Engineering a nanobody against the fumarate and nitrate reduction regulatory protein

The target was the fumarate and nitrate reduction regulatory protein from Hyphomicrobiales, possibly a single domain of it.

Target sequence: MLGTRSVIERLAQFLLNIGELYGDADGERIVVRRTITHGQIASMVGATRQWVTMKLDGFRKSGIISVTRQAIVIEKPDLLQTIVGREFDG

Starting nanobody, numbered sequentially along its chain: EVQLVESGGGLVQAGGSLRLFCAASGFSLSGSYVAWLRQAPGKRREWVALISGTGYTLYADSVKDRFTISRDNAKNTVSLQMNSLKPEDTAIYFCARSLGRRRLLWGQGTQVTVSS

The two are predicted to dock like this:
């Protein structure tokens, strides 16, 4: 059942997961101070590197994430939740 | 007082078009992120499209190039133009605005039924 998730749902869930495991809260946003390549993300979500690059660029241009040299910042974690299509329990 | 109301759903033949509207009352949609989601019977609610506060748009791959989300700040609405409809697009369509990590403000939904 869950194995039928789309690649964009898996990408959004991946970002939320690294935010939970490695992120530091900064107000409403979550700062993940890790260098993770687009190729590594692609392997983990089952997509091409080019697809990941394009979708992350879309997330960046929309303001959902931002990227610095040393961090991925999840600016709008609740919007990533919308893309995943689930609410967290409790 | 604060609510979103979807409209524009209906029955349409495959290949046809519909335009859905999401109207806000009690607050302004200007500058807000608004998403469209849909839920078919027996399936999970899935994301369809999103428009950012600045007007940048994102689409699920399954609807890209067929659906267009747009904003009309003067009417305090967001719309979803749906072209080249397929039976698999049959679902209840909801618009939503984020209220934070735990909740979305939802409308009640509008039914779209695409016959073959």
């Amino acid at each position: 059942m869950l194995g039928t998730r789309s690649v964009i749902e898996r990408l959004a869930q991946f970002l939320l997961n690294i935010g939970e495991l490695y992120g530091d809260a900064d107000g409403e946003r979550i700062v993940v101070r890790r260098t993770i390549t687009h190729g590594q993300i692609a392997s983990m979500v089952g997509a091409t590197r080019q697809w990941v690059t394009m979708k992350l660029d879309g997330f960046r241009k929309s303001g959902i994430i931002s990227v610095t040299r040393q961090a991925i910042v999840i600016e709008k974690p609740d919007l990533l939740q919308t893309i995943v299509g689930r609410e967290f329990d409790g | 007082e604060v609510q979103l109301v979807e409209s524009g759903g209906g029955l349409v033949q495959a290949g046809g078009s519909l335009r859905l509207f999401c109207a806000a009352s009690g607050f302004s949609l200007s500058g807000s992120y608004v998403a469209w989601l849909r839920q078919a019977p027996g399936k999970r609610r899935e994301w369809v499209a999103l428009i950012s506060g600045t007007g940048y748009t994102l689409y699920a791959d399954s609807v890209k190039d067929r659906f267009t989300i747009s904003r009309d700040n003067a009417k305090n609405t967001v719309s979803l133009q749906m072209n080249s409809l397929k039976p698999e697009d049959t679902a209840i369509y909801f618009c939503a605005r984020s209220l934070g990590r735990r909740r979305l403000l939802w409308g009640q939904g509008t039914q779209v039924t695409v016959s073959s």

All structures and effects on binding were computed by a predictive model rather than measured.

Round 1. The swap R102Y replaced an arginine in the binder's CDR3 that had no steady contact with the target. For binding, it was predicted to be harmful. The variant could not be placed confidently on the target, so no contacts explained the loss. The starting design remained the parent, the best design so far.

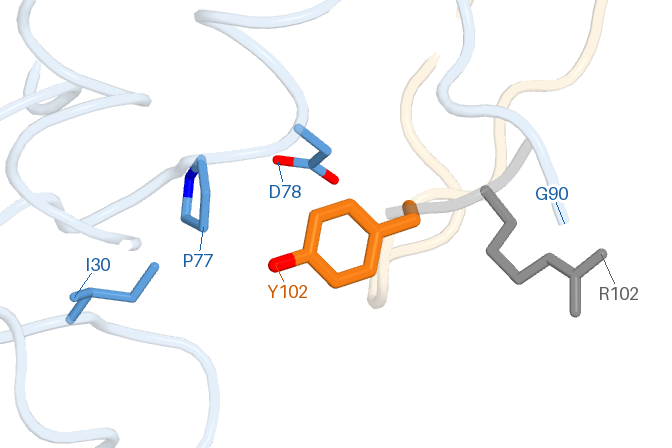
R102Y, laid onto the parent's pose near target Pro77 and Asp78, with the old side chain gray, the new one orange and target residues blue. Only one of the repeated predictions is pictured each time, with dashes for its possible hydrogen bonds; some don't hold up in repeat predictions, and the text doesn't count them.

Round 2. R102F put phenylalanine in place of the same unengaged arginine. The variant was predicted to bind less favorably than the parent. Again no reliable pose emerged. An aromatic ring here, with or without a hydroxyl, was apparently not enough to help the starting design.

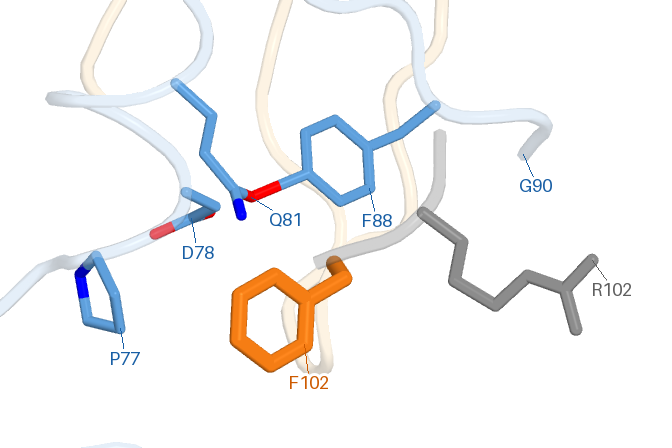
R102F, with target Pro77, Asp78, Gln81 and Phe88.

Round 3. R101Y changed the neighboring CDR3 arginine, which only grazed the target's Glu28. The predicted effect on binding was a loss, and the parent was kept. The model settled on no convincing arrangement. Removing a positive charge near an acidic residue may have mattered, but no contacts were available to confirm it.

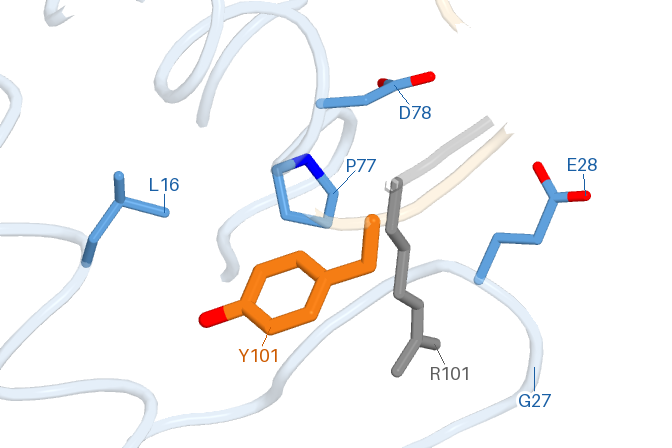
R101Y, with target Glu28, Pro77 and Asp78.

Round 4. L104F enlarged a CDR3 leucine that lay in faint contact with the target's Thr82. The variant's predicted affinity came out far ahead, and it became the parent. Phe104 packed against the target's Asp78 and Phe88, suggesting that its broad ring reached a surface that leucine could not cover. This apparently outweighed two lost contacts, binder Leu58 with target Ser62 and the hydrogen bond from binder Asp61 to target Trp51.

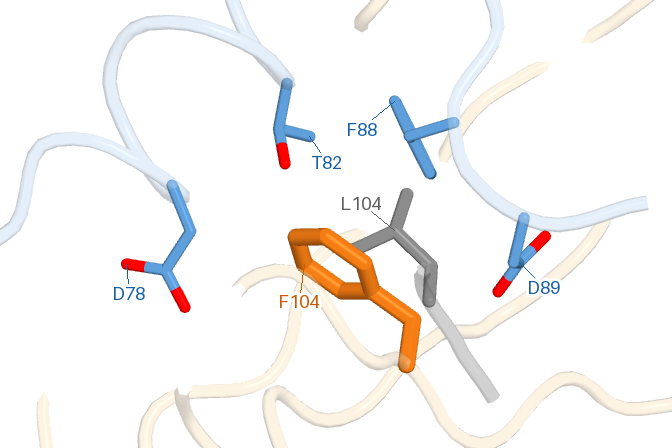
L104F, with target Asp78, Thr82 and Phe88.

Round 5. S98N and R101G were made together in CDR3, where Ser98 hydrogen-bonded to the target's Asp78 and Arg101 brushed its Glu28. Predicted binding was reduced, and neither swap was kept. Asn98 rested against the target's Leu79 but lacked the hydrogen bond, while Gly101 only skimmed Asp78. The missing bond was a plausible cause, although the two effects could not be separated.

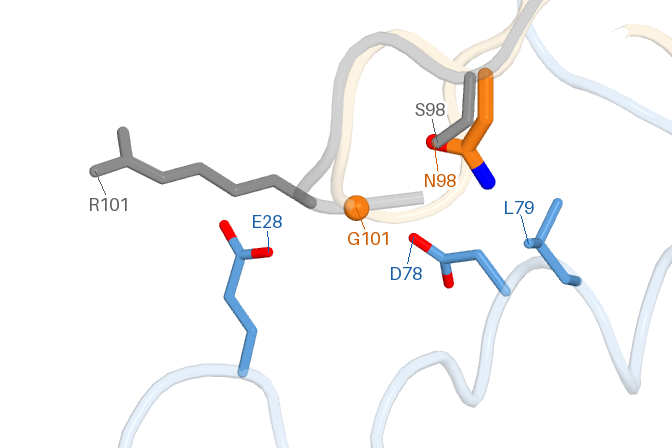
S98N and R101G, with target Glu28, Asp78 and Leu79.

Round 6. Y59Q altered a CDR2 tyrosine that grazed the target's Lys55, and G100K a CDR3 glycine lightly touching its Glu28 and Asp78. The variant was expected to bind worse, so the parent stood. Gln59 made no lasting contact. Lys100 kept only a faint touch on Glu28, so placing a positive charge beside two acidic residues had produced no salt bridge.

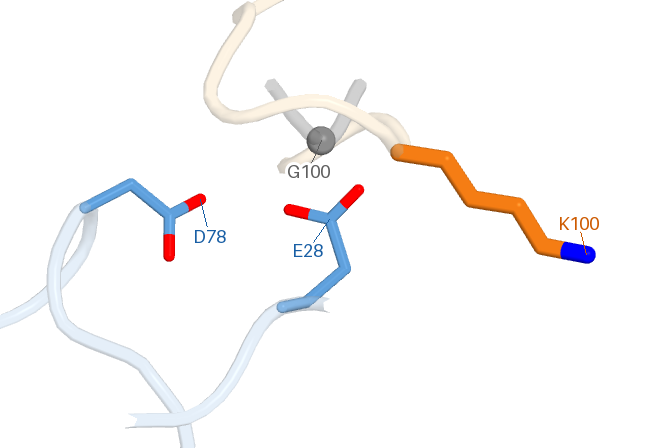
G100K, with target Glu28 and Asp78.

Round 7. This round combined G55D, at a CDR2 position with no steady target contact, with S98N, R101G and R102Y. In the parent, Ser98 hydrogen-bonded to the target's Asp78, Arg101 brushed Glu28, and Arg102 brushed Asp78 and Gln81. For binding, the set was predicted to be beneficial, and all four swaps were carried forward.

Asn98 now hydrogen-bonded to the target's Lys76 and Asp78 and packed on Leu79. The backbone of Gly101 bonded to Glu28 and Asp78, while Tyr102 lay against Pro77, Asp78 and Gln81 and made its own backbone bond to Asp78. Asp55 stayed out of contact. Elsewhere, binder Phe104 gained target Leu79 and binder Asp61 gained target Ser6, while binder Leu50 and Trp106 lost their packing. The three CDR3 swaps had all featured in earlier losses, which suggested that they depended on one another or on their new background. No single swap could be credited.

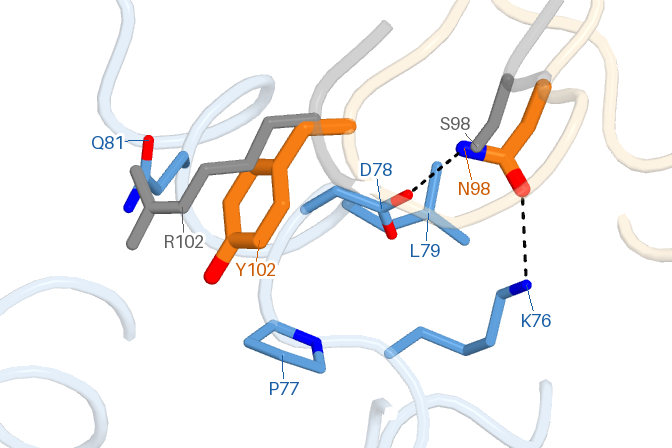
R102Y and S98N, with target Lys76, Pro77, Asp78, Leu79 and Gln81.

Round 8. S28T added a methyl group to a CDR1 serine that had no regular contact with the target. In the modelled complex, the variant bound about as favorably as the parent, which was retained. Thr28 was equally uninvolved, as expected of a conservative change away from the interface.

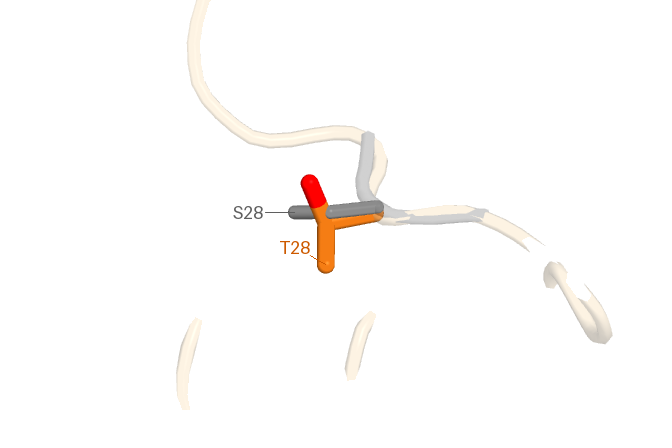
S28T, with no target residue close enough to be drawn.

Round 9. G53P and T57P placed two prolines in CDR2, replacing residues that did not steadily touch the target. The computed result for binding was a gain, and this variant became the parent. Neither proline engaged the target, so contacts did not explain the improvement. Because proline restricts the backbone, one or both may have steadied the loop that presented the binder's Ser52, Tyr56 and Leu58.

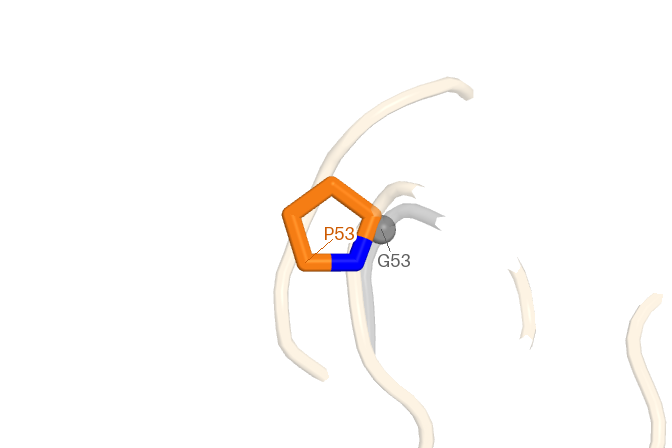
G53P, with no target residue near enough to be shown.

Round 10. L50T, L58R, Y102H and F104A changed four packing residues. In CDR2, Leu50 touched the target's Ile83, and Leu58 its Gly58, Phe59 and Ser62. In CDR3, Tyr102 covered the target's Pro77, Asp78 and Gln81, and Phe104 its Leu79 and Phe88. Predicted affinity came out far behind that of the parent, which was kept. No dependable pose was found. Each replacement was smaller or more polar, so the combined loss of nonpolar packing was the likely cause.

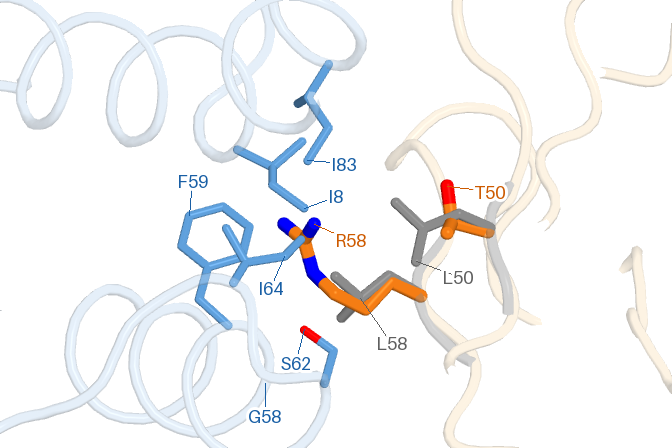
L58R and L50T, laid onto the parent's pose near target Gly58, Phe59, Ser62 and Ile83.

Round 11. P53G and P57T removed the two noncontacting prolines. Alongside them, N98D replaced the asparagine bonded to the target's Lys76 and Asp78, and Y102R the tyrosine lying over Pro77, Asp78 and Gln81. Modelled binding was greatly reduced, and the swaps were discarded. Asp98 still touched the target's Leu79, but lost both hydrogen bonds and brought a negative charge close to Asp78, which Arg102 merely grazed. Binder Asp61 also lost contacts with target Ser6, Val7 and Ile8. A regained salt bridge between binder Arg44 and target Glu9 did not compensate. Repulsion, lost packing and a looser CDR2 could all have contributed.

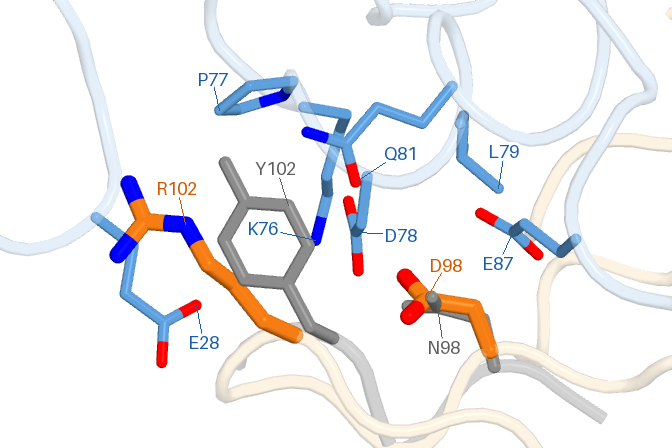
Y102R and N98D, with target Lys76, Pro77, Asp78, Leu79 and Gln81.

Round 12. Y33V was paired with G100Y. Tyr33, in CDR1, hydrogen-bonded to the backbone of the target's Ser62 and packed against Ser62, Lys76 and Leu79, while Gly100 lightly touched Glu28, Lys76 and Asp78. The variant was predicted to bind far worse, and the parent stayed. Its position on the target was uncertain. Valine may have been too short to replace the ring, or tyrosine too bulky for the glycine's place.

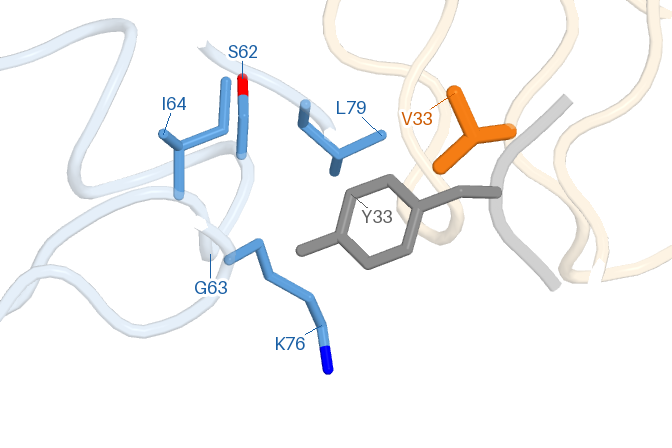
Y33V, with target Ser62, Lys76 and Leu79.

Round 13. G100A alone added a methyl group to that CDR3 glycine, close to the target's Glu28, Lys76 and Asp78. The swap was computed to be harmful to binding and was dropped. Ala100 grazed only Glu28. Binder Tyr102 lost its backbone bond to target Asp78, and binder Asp61 its packing on target Ile8. The loop probably needed glycine's small size or backbone freedom, consistent with the losses in variants carrying lysine or tyrosine here.

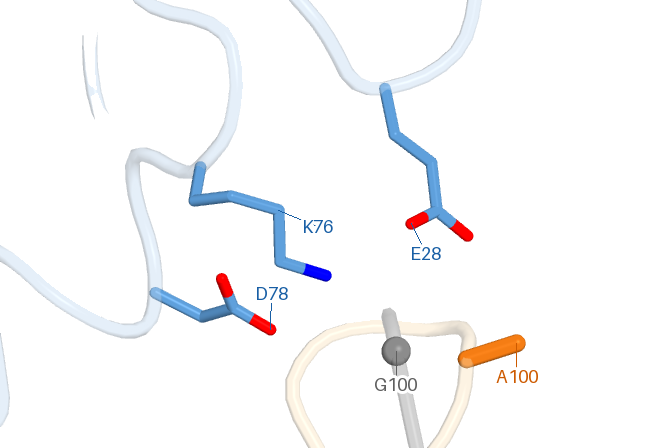
G100A, with target Glu28, Lys76 and Asp78.

Round 14. Y33W enlarged the CDR1 ring that bonded to the target's Ser62 backbone and packed on Ser62, Lys76 and Leu79. The variant was predicted to bind about as well as the parent and did not replace it. Trp33 gave up the hydrogen bond but kept the packing and extended it to the target's Gly63 and Ile64. The wider coverage seemingly offset the lost bond.

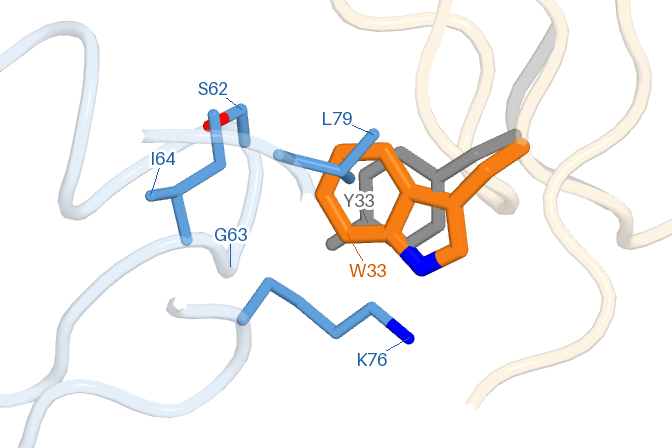
Y33W, with target Ser62, Gly63, Ile64, Lys76 and Leu79.

Round 15. Y33K and F104K replaced two binder rings with lysine: Tyr33, against the target's Ser62, Lys76 and Leu79, and Phe104, against its Leu79 and Phe88. The binding prediction was a large loss, leaving the parent in place. The pose shifted. Lys33 touched the target's Leu79 and formed a salt bridge with Asp78, and Lys104 hydrogen-bonded to Thr82, while binder Asp61 lost its contacts with target Ser6, Val7 and Ile8. The new polar interactions were apparently poor substitutes for aromatic packing.

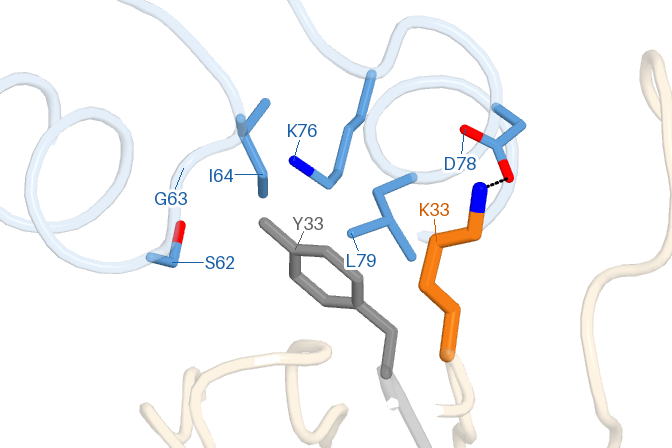
Y33K, with target Ser62, Lys76, Asp78 and Leu79.

Round 16. Y33D in CDR1 was combined with L50V, S52H and Y56R in CDR2. Binder Tyr33, Ser52 and Tyr56 all touched the target's Ser62, with Tyr56 also covering its Gly58 and Lys61, while Leu50 met its Ile83. Computed affinity fell far behind the parent's, and the set was rejected. No trustworthy pose remained. Exchanging two rings for charged groups probably disrupted the surface facing target Ser62, though individual blame could not be assigned.

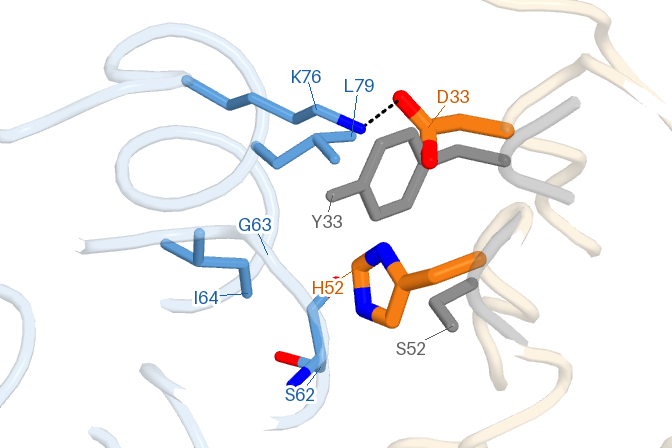
Y33D and S52H, with target Ser62, Lys76 and Leu79.

Round 17. Y102H alone changed the CDR3 tyrosine that packed on the target's Pro77, Asp78 and Gln81 and bonded through its backbone to Asp78. Predicted binding was reduced, and the parent was retained. His102 kept the backbone bond and added another hydrogen bond to Asp78, but the packing disappeared, as did contacts between binder Asp61 and target Ser6, Val7 and Ile8. In this loop, the larger ring's coverage seemed worth more than an extra polar bond.

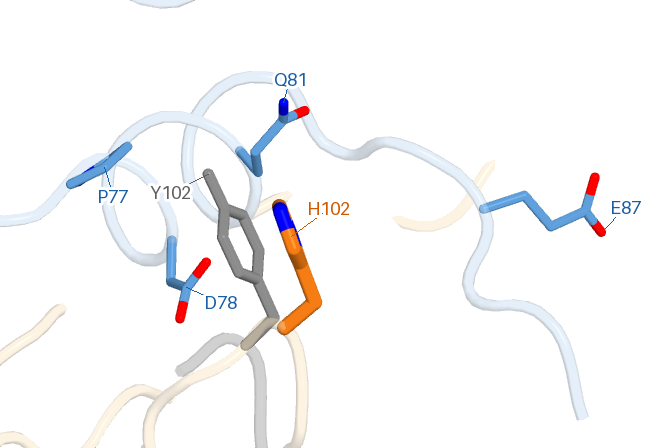
Y102H, with target Pro77, Asp78 and Gln81.

The best design overall came from round 9 and carried G53P, G55D, T57P, S98N, R101G, R102Y and L104F. It was predicted to bind far better than the starting nanobody, with a confidently modelled interface.

Final sequence: EVQLVESGGGLVQAGGSLRLFCAASGFSLSGSYVAWLRQAPGKRREWVALISPTDYPLYADSVKDRFTISRDNAKNTVSLQMNSLKPEDTAIYFCARNLGGYRFLWGQGTQVTVSS

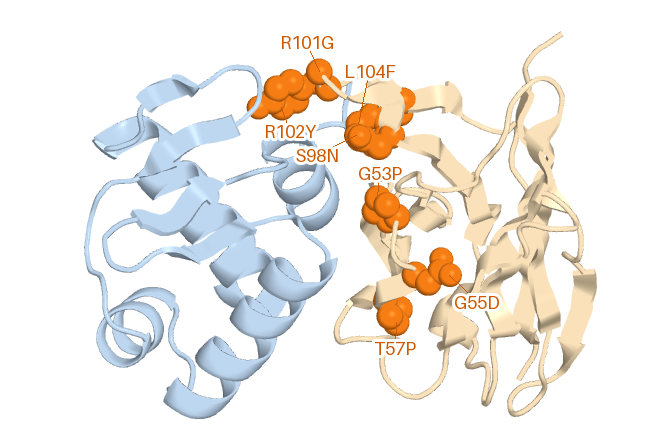
The final complex, with the target pale blue, the binder pale orange and side chains that differ from the start as orange spheres.

The predictions favored aromatic coverage of the target around Leu79. The clearest single gain was phenylalanine at binder position 104, finally resting on target Leu79 and Phe88. Position 33 accepted tyrosine or tryptophan between target Ser62 and Leu79. Tyrosine at 102 covered target Pro77, Asp78 and Gln81, but was favored only in the remodelled CDR3, with neutral Asn98 bonding to target Lys76 and Asp78 and glycines at 100 and 101. The CDR2 prolines were favored as a pair.

Other supporting contacts were never tested singly. Binder Leu37, Trp47 and Leu50 packed on the patch formed by target Ile8, Thr82 and Ile83. Binder Ser52, Tyr56 and Leu58 covered the target helix from Gly58 to Ser62, and binder Asp61 engaged target Ser6, Val7, Ile8 and Lys55.

The predictions argued against any side chain tried at binder position 100 and against histidine at 102. Less directly, because the swaps came in groups, they disfavored a negative charge at 98 beside target Asp78 and the replacement of packing rings or leucines with small or charged residues, even where a new salt bridge formed.